Side-chain replacements in a nanobody designed against PatD

The target is the heterocyst frequency control protein PatD from Cyanophyceae.

Target sequence, possibly one domain of the protein: MAKLSEEVLTIVLNLQRQLLKLIDEVTATEFVIFEQFGEVEGTIDYFRQLQNAQERADSYYQRLFTTLRQIYPSQPIAAHDRLELLDQFIGEAEATIDAVGATISEIRRDFNLS

Starting nanobody (VHH), numbered sequentially like the target: QVQLVESGGGLVQAGGSLRLSCAASERTPGINLMGWFRQAPGKEREFVAAIYWITGVTDYADSVKGRFTISRDNNKNTISLQMNSLKPEDTAVYYCAAAGAVDDKSDPSEWAHWGQGTQVTVSS

Modelled complex:
């Protein structure tokens, strides 16, 4: 028996793809700002925001990864508490993607990046 | 903000059935747990059932296990509660609720959004 429907597995893998794209965007934004302005009083708060965003995105990538690995070895079915946790992490990852995306957009606008 | 609207309450004889529905105005990221509480006159709200929106995992209060079934329709942002083998002690106002991260599903204070309630009355 499948541990998760194909629909749910696809949702999780797509979220992981989005989180990786956000990490790429965060670090690319950090790189461009550092190249143009360096680490000074005017940019240090932006670097802190970008680092926090990266850590949040990475954390939920890891939580989704770990929870999937705990679900699939369990026989004959997935543990109830693991499925509850997965659903919670899916919801939190979706919220994190929105928040990190907004942070990136705001910072890029402040520096007139695309 | 999300608004929850219950429907389907009414009067039914003991042993009968009712189906409650709850429509959410929108799906909010991070709010993946929905469920039902009930409150009889002079009593505190008590947990009835919950469902996780994505995985479909359910949980039930011991007093309703085997008689009530919670389900979801992701296309319509609704959950339903099928109540079978109803007893007079099931008489209460039934509330739809929604939450994100929850340590104790039976604790009403951990649920962020609430409907207006719908009356269920079971006559003997």
């Amino acid at each position: 028996m499948a541990k998760l429907s194909e629909e749910v597995l696809t949702i999780v893998l797509n979220l992981q793809r989005q989180l990786l794209k956000l990490i790429d965007e965060v670090t690319a934004t950090e790189f461009v700002i550092f190249e143009q302005f360096g680490e000074v009083e005017g940019t240090i708060d932006y670097f802190r925001q970008l680092q926090n965003a990266q850590e949040r995105a990475d954390s939920y990538y890891q939580r989704l990864f770990t929870t999937l690995r705990q679900i699939y070895p369990s026989q004959p079915i997935a543990a109830h508490d693991r499925l509850e946790l997965l659903d919670q992490f899916i919801g939190e990852a979706e919220a994190t993607i929105d928040a990190v995306g907004a942070t990136i957009s705001e910072i890029r606008r402040d520096f007139n990046l695309s | 903000q999300v608004q929850l609207v219950e429907s389907g309450g009414g009067l039914v004889q003991a042993g009968g059935s009712l189906r409650l529905s709850c429509a959410a105005s929108e799906r909010t990221p991070g709010i993946n747990l929905m469920g039902w509480f009930r409150q009889a006159p002079g009593k505190e709200r008590e947990f009835v059932a919950a469902i996780y929106w994505i995985t479909g995992v359910t949980d039930y209060a011991d007093s309703v296990k085997g008689r009530f079934t919670i389900s979801r329709d992701n296309n319509k942002n609704t959950i339903s509660l099928q109540m079978n083998s109803l007893k007079p002690e099931d008489t209460a106002v039934y509330y739809c609720a929604a939450a994100g991260a929850v340590d104790d599903k039976s604790d009403p204070s951990e649920w962020a959004h609430w409907g207006q309630g719908t009356q269920v009355t079971v006559s003997s």

All structures and outcomes here are computed predictions, and none has been checked by experiment.

1. The first variant is Asn32Tyr/Val57Thr, made on the starting design. In the binder's CDR1, Asn32 hydrogen bonds to the backbone and side chain of target Asp87, while Val57 in CDR2 rests against target His80 and Leu83. The variant ranks far worse, and the starting design remains the running best. The complex can no longer be modelled with confidence. A bulky tyrosine probably cannot reproduce the hydrogen bonds of asparagine, but threonine also makes a nonpolar contact more polar, and either change could be responsible.

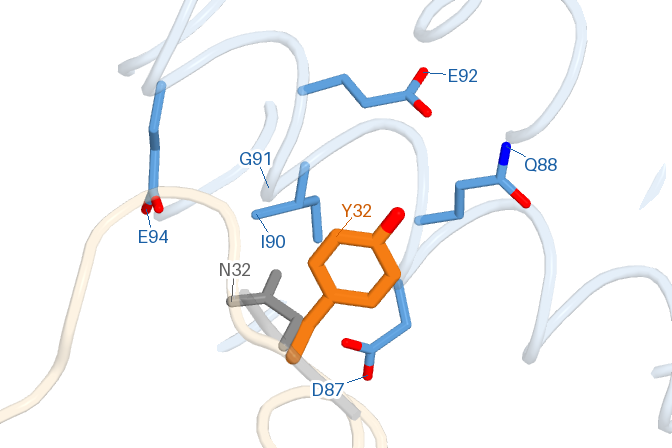
Asn32Tyr near target Asp87, Ile90 and Gly91, with the old side chain in gray, the new one in orange and target residues in blue. Only one of the repeated predictions is pictured each time, with dashes for its possible hydrogen bonds; the discussion ignores those that don't recur across predictions.

2. Thr55Asn changes a CDR2 residue that lies against target Asp87 and hydrogen bonds to it through both backbone and side chain. Predicted affinity decreases sharply. No reliable binding arrangement emerges, so the new contacts are unknown. Asparagine can also donate hydrogen bonds, which suggests that polarity is not enough here and that the compact, branched shape of threonine matters.

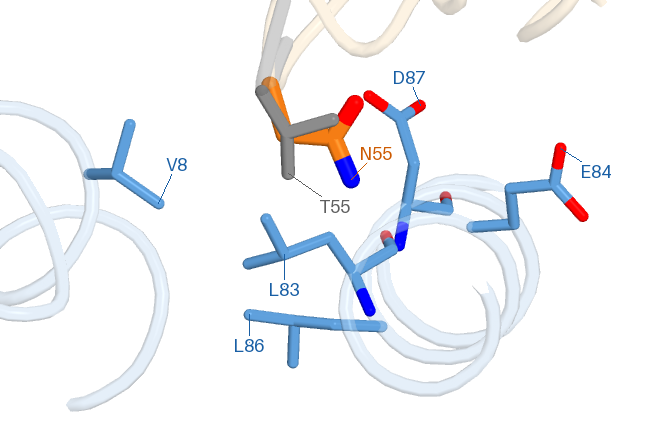
Thr55Asn, with the variant superimposed on the earlier design's pose, near target Leu83, Leu86 and Asp87.

3. Ile54Thr/Asp59Asn makes two replacements in CDR2. Ile54 touches target Val8, Asp87 and Ile90, with a backbone hydrogen bond to Asp87, and Asp59 sits close to target Glu84, another negative charge. This variant outperforms the starting design in silico and becomes the running best, so both replacements carry forward. Thr54 keeps the backbone bond and the contacts with Val8 and Ile90, while Asn59 now hydrogen bonds to Glu84. Turning a repulsion into a hydrogen bond is the likeliest explanation, although neither replacement is tested alone.

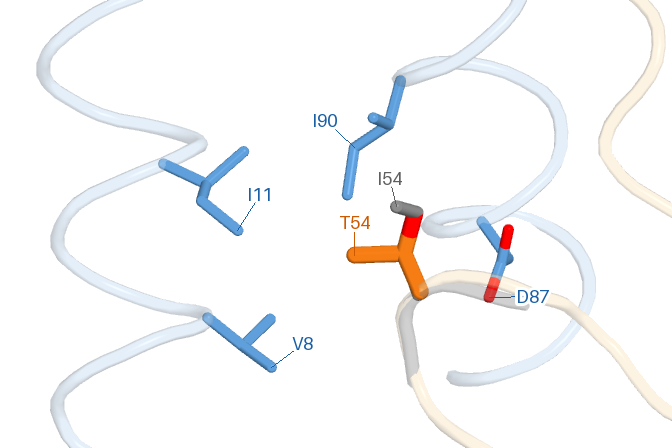
Ile54Thr beside target Val8, Ile11, Asp87 and Ile90.

4. Lys105Pro replaces the CDR3 lysine that forms a salt bridge with target Glu84. The variant ranks worse than the running best. Proline makes no lasting contact with the target. The loss of a positive partner for Glu84 is the probable cost, and the proline ring may also restrict the shape of the loop.

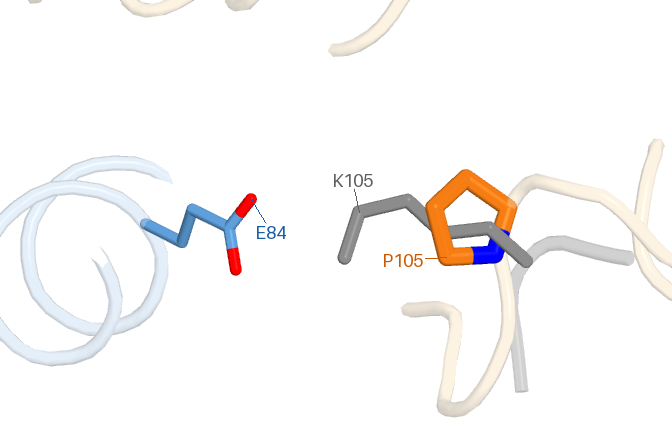
Lys105Pro and target Glu84.

5. Asn32Gly/Thr54Phe alters the CDR1 asparagine that hydrogen bonds to target Asp87 and the CDR2 threonine that meets target Val8 and Ile90. The pair underperforms in silico. Gly32 only grazes Asp87. Phe54 keeps the backbone bond to Asp87 and lies against that residue and Ile90, but no longer against Val8. Since glycine has no side chain to supply the hydrogen bonds of asparagine, their loss is a plausible cause, though the altered fit at position 54 may contribute.

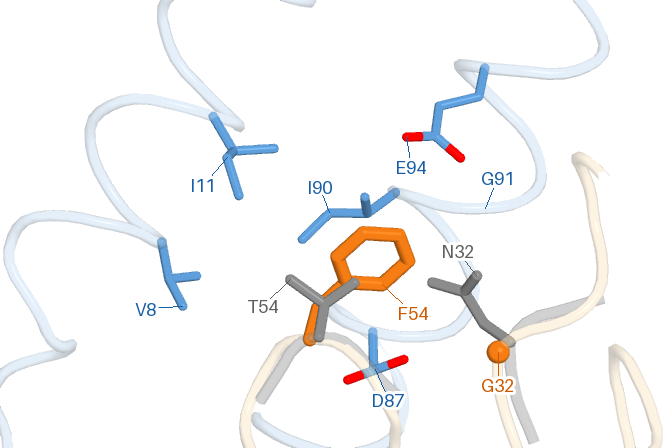
Asn32Gly/Thr54Phe among target Val8, Asp87, Ile90 and Gly91.

6. Tyr52Arg exchanges a CDR2 aromatic ring that lies across target Glu84 and Asp87. The result is a large decrease in predicted affinity, and the nanobody cannot be placed reliably on the target. Arginine looks like a natural partner for acidic residues, but the position seems to depend on a broad ring, for which a flexible, charged chain is a poor substitute.

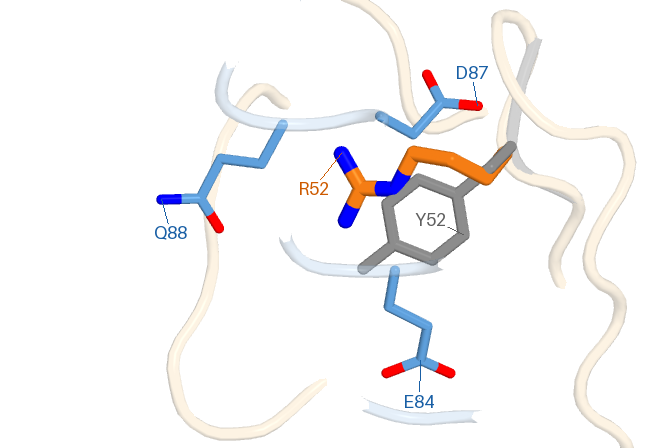
Tyr52Arg, with the variant overlaid on the earlier design's pose, beside target Glu84, Asp87 and Gln88.

7. In Pro29Gly/Thr55Val, the old CDR1 proline touches target Glu94 and Ala95, and the old CDR2 threonine hydrogen bonds to target Asp87. The variant ranks about level with the running best and is not carried forward. Gly29 has no stable contact, whereas Val55 keeps the backbone bond and nestles against target Leu83, Leu86 and Asp87. Elsewhere, binder Gly30 loses its backbone bond to target Gly91, and binder Asn32 gives up a hydrogen bond to Asp87 while gaining contact with Gly91. Binder Tyr52 gains a hydrogen bond to target Glu84, and binder Thr54 shifts from target Val8 to Ile11. Gains and losses appear to cancel, perhaps helped by valine having nearly the shape of threonine.

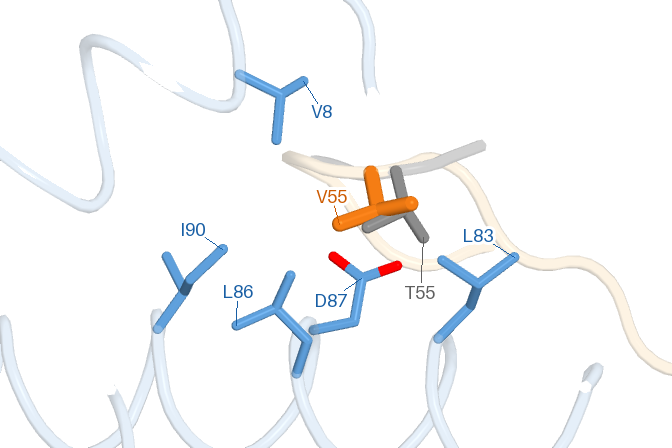
Thr55Val near target Leu83, Leu86 and Asp87.

8. Val102Leu lengthens a CDR3 side chain that only brushes target Gln88. Predicted affinity is essentially unchanged, and the running best keeps valine. Leucine makes the same marginal contact, so this position probably lies too far toward the edge of the interface for an extra carbon to matter.

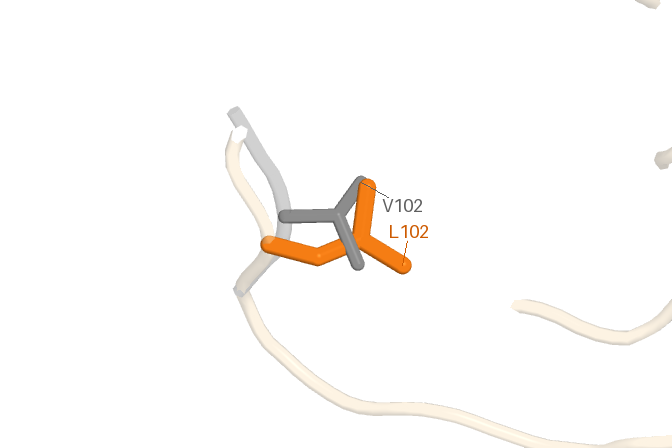
Val102Leu, with no target residue near enough to be drawn.

9. Val57Trp changes the CDR2 valine that sits against target His80 and Leu83. The variant underperforms by a wide margin in silico and yields no trustworthy model of the complex. Tryptophan is hydrophobic, like valine, but much larger, and the likely explanation is that the space beside this target helix cannot hold it.

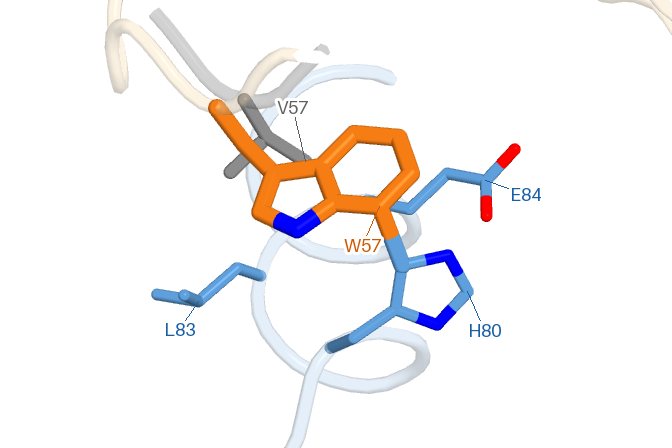
Val57Trp beside target His80, Leu83 and Glu84.

10. Asn59Gly/Lys105Ser involves two binder residues that face target Glu84, with Asn59 in CDR2 supplying a hydrogen bond and Lys105 in CDR3 a salt bridge. It ranks far worse than the running best, and its binding arrangement is uncertain. Glycine has no side chain and serine is short and uncharged, so Glu84 presumably loses both interactions. This agrees with variant 4, although the share of each replacement is unknown.

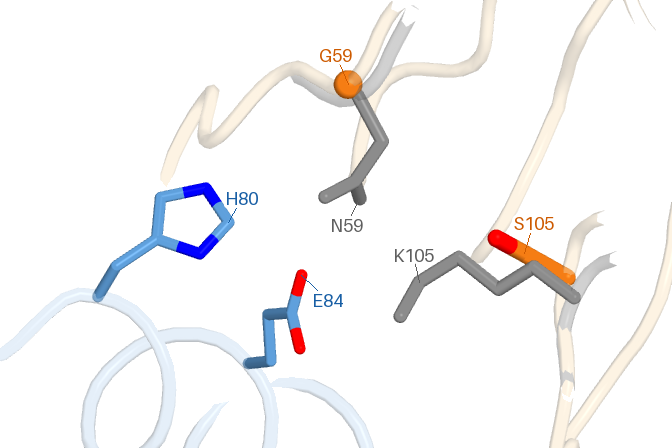
Asn59Gly/Lys105Ser with target His80 and Glu84.

11. Asn32His/Asn59Arg replaces the CDR1 asparagine bonded to target Asp87 and the CDR2 asparagine bonded to target Glu84. Predicted affinity decreases steeply. There is no dependable structure from which to read new contacts. Both new side chains are larger and may not fit where a short amide makes its hydrogen bonds, but either one could account for the drop.

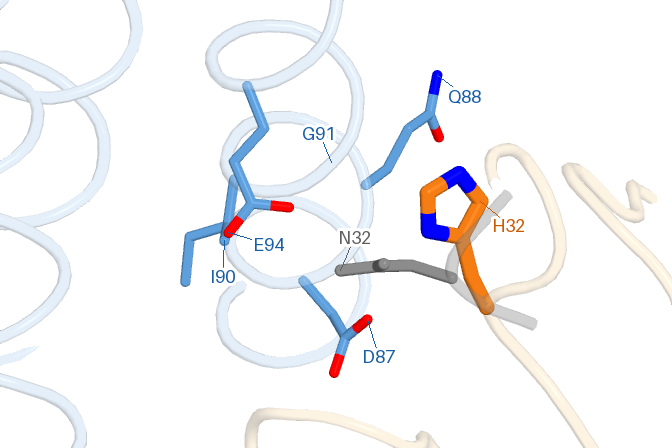
Asn32His near target Asp87, Gln88, Ile90 and Gly91.

12. Tyr52Trp returns to the CDR2 ring that covers target Glu84 and Asp87. Predicted affinity increases, and this variant becomes the running best. Trp52 retains those contacts and also reaches target Gln88. Because the replacement is made alone, the gain belongs to it, probably because the larger ring covers more of the helix. Together with variant 6, this suggests that aromatic surface is worth more here than positive charge.

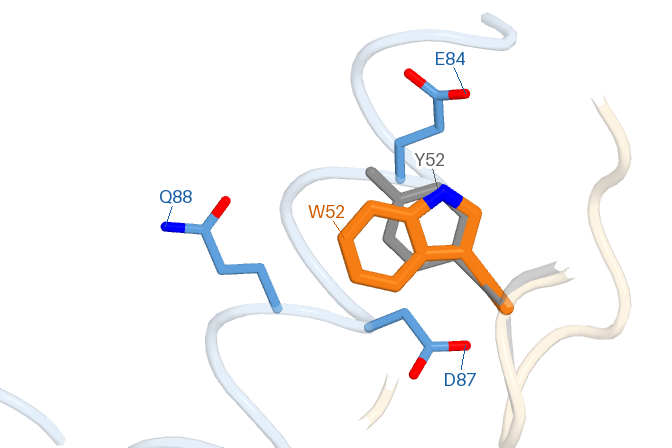
Tyr52Trp beside target Glu84, Asp87 and Gln88.

13. Ala101Pro changes a CDR3 alanine in glancing contact with target Gln88 and Glu92. The ranking stays about the same, so alanine is retained. Proline settles more closely against Glu92, but that contact apparently adds too little to distinguish the two designs.

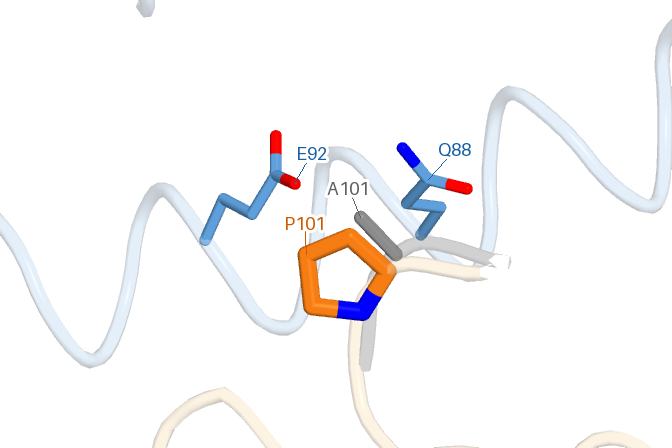
Ala101Pro with target Gln88 and Glu92.

14. Thr54Lys/Val57Arg places two positive charges in CDR2. Thr54 contacts target Val8 and Ile90 and bonds through its backbone to target Asp87, while Val57 contacts target His80, Leu83 and Glu84. The variant ranks far worse, with no well-defined placement on the target. Although acidic residues are nearby, both positions face partly nonpolar surfaces, where long, charged side chains are probably hard to accommodate. The two effects cannot be separated.

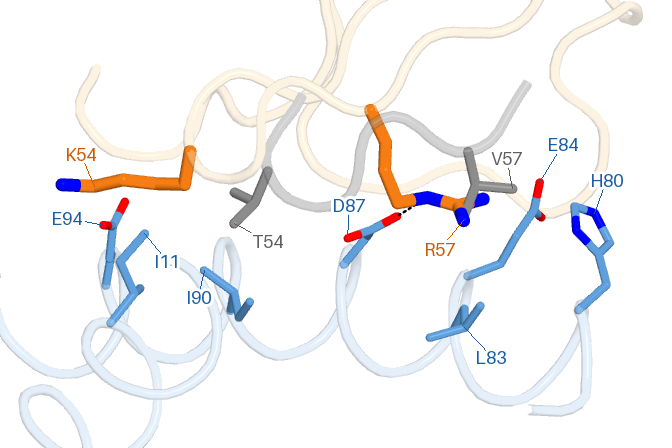
Thr54Lys/Val57Arg among target His80, Leu83, Glu84, Asp87 and Ile90.

15. Pro29Arg/Gly30Asn alters neighbors in CDR1. Pro29 leans on target Glu94 and Ala95, and the backbone of Gly30 hydrogen bonds to that of target Gly91. In silico, the variant heavily underperforms the running best. Arg29 still touches Glu94 and forms a salt bridge with target Asp98, but Asn30 has no persistent contact, and binder Asn32 loses a hydrogen bond to target Asp87. The new salt bridge apparently cannot make up for disturbing the close approach of the loop, which glycine may help to permit.

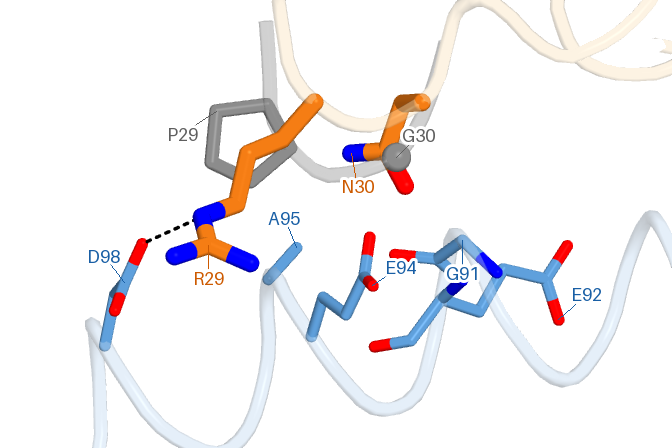
Pro29Arg/Gly30Asn near target Gly91, Glu94, Ala95 and Asp98.

16. Thr54Arg/Val57Arg again changes the binder threonine beside target Val8 and Ile90 and the binder valine beside target His80, Leu83 and Glu84. Predicted affinity decreases greatly, and the modelled complex is too uncertain to interpret. Size and charge are again the likely difficulties. Since this variant shares Val57Arg with variant 14, that replacement could explain both results, and neither isolates the effect of charge at position 54.

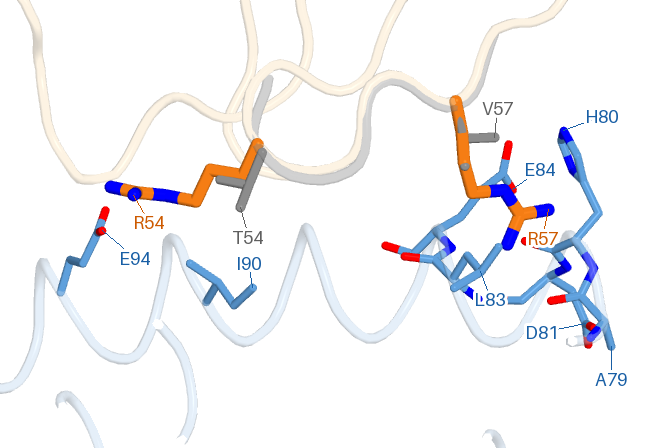
Thr54Arg/Val57Arg, with the variant superimposed on the earlier design's pose, near target His80, Leu83, Glu84, Ile90 and Glu94.

17. Pro29Asp/Ala101Phe replaces the CDR1 proline next to target Glu94 and Ala95 and the CDR3 alanine that skims target Gln88 and Glu92. This combination ranks far worse and gives no credible bound arrangement. Aspartate would bring a negative charge toward target Glu94 and Asp98, while phenylalanine may crowd the edge of the interface. Either or both could be the cause.

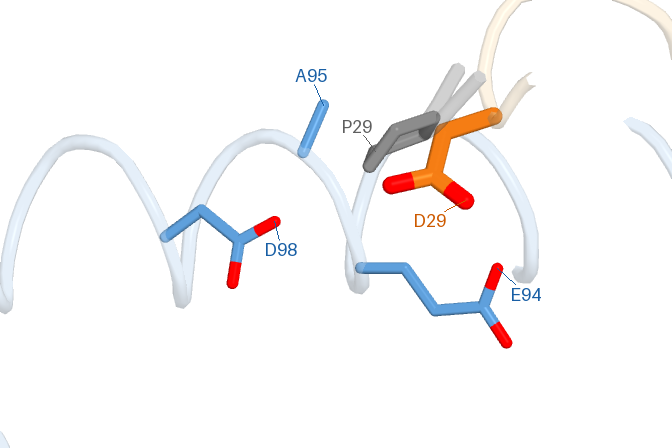
Pro29Asp beside target Glu94, Ala95 and Asp98.

18. Gly100Pro changes a CDR3 glycine that makes only faint contact with target Gln88. The variant underperforms the running best in silico. Proline touches Gln88 just as lightly, and binder Ala101 gains closer contact with that residue, so the contacts do not explain the decline. The loop may need a backbone conformation that glycine allows and proline does not.

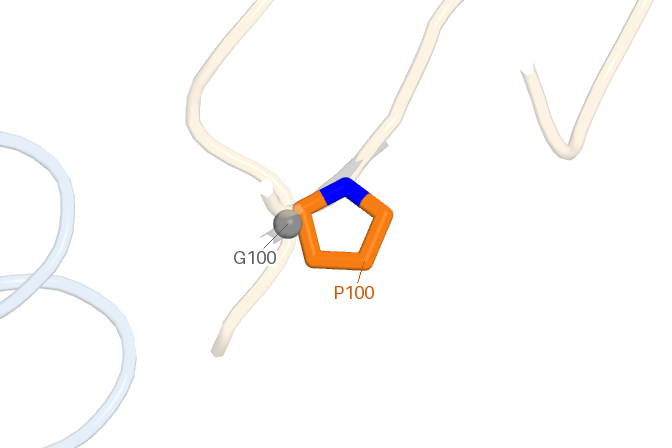
Gly100Pro, with no target residue within drawing range.

19. Thr28Val/Trp53Arg replaces a CDR1 threonine with no consistent target contact and a CDR2 tryptophan that just reaches target Asp87. The variant ranks better and becomes the running best. Val28 still makes no regular contact, and Arg53 remains at the fringe of Asp87, so direct contacts do not account for the gain. A positive charge near an acidic surface might help at a distance, but neither replacement can be credited separately.

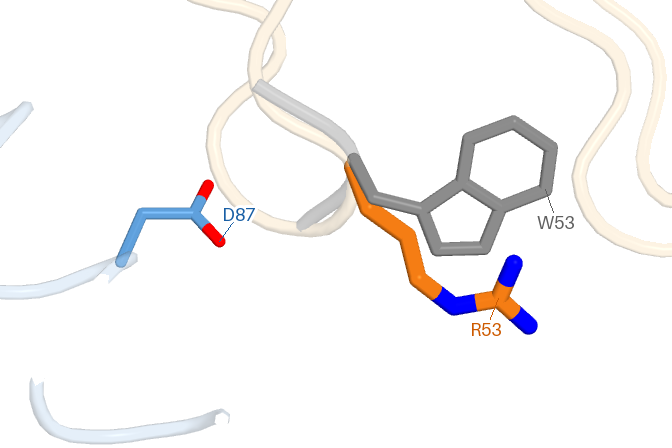
Trp53Arg and target Asp87.

The overall best design is variant 19, which carries Thr28Val/Tyr52Trp/Trp53Arg/Ile54Thr/Asp59Asn. It ranks far better than the starting design, and its interface is predicted with confidence.

Its sequence is: QVQLVESGGGLVQAGGSLRLSCAASERVPGINLMGWFRQAPGKEREFVAAIWRTTGVTNYADSVKGRFTISRDNNKNTISLQMNSLKPEDTAVYYCAAAGAVDDKSDPSEWAHWGQGTQVTVSS

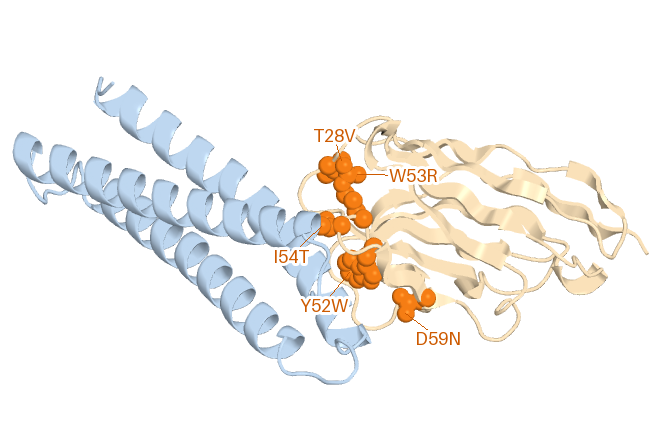
The whole final complex, with the target in pale blue, the binder in pale orange and the side chains that differ from the start as orange spheres.

The predictions favor a binder that meets this helical, acidic surface with well-placed hydrogen bonds and closely fitting side chains. Target Asp87 is held by binder Asn32, Thr55 and the backbone of Thr54. Position 55 seems to need a small, branched residue, since valine is tolerated alongside Pro29Gly while asparagine ranks far worse. Target Glu84 is best served by a neutral amide at binder position 59, a lysine at 105 and a large aromatic ring at 52, where tryptophan also hydrogen bonds to it in the final model.

Around this center, the predictions favor compact binder residues: Thr54 against target Val8 and Ile90, and Val57 against target His80 and Leu83, with the backbone of binder Thr58 also bonding to His80. In CDR1, the best design keeps Arg27 in a salt bridge with target Glu94, Pro29 against target Glu94 and Ala95, and Gly30 bonded to the backbone of target Gly91. Binder Val28 and Arg53 are favored as a pair for reasons the contacts leave open, and modest changes at 101 and 102 make little difference.

The predictions argue against tryptophan at binder position 57, arginine at 52 and proline at 100 or 105. With less certainty, because the evidence comes from paired replacements, they also argue against an acid at 59, long charged side chains at 54 and 57, and the loss of Asn32 or Gly30. Although the site is acidic, every variant that puts a new lysine or arginine in place of a close contact ranks far worse, so the predictions favor preserving fit ahead of adding charge.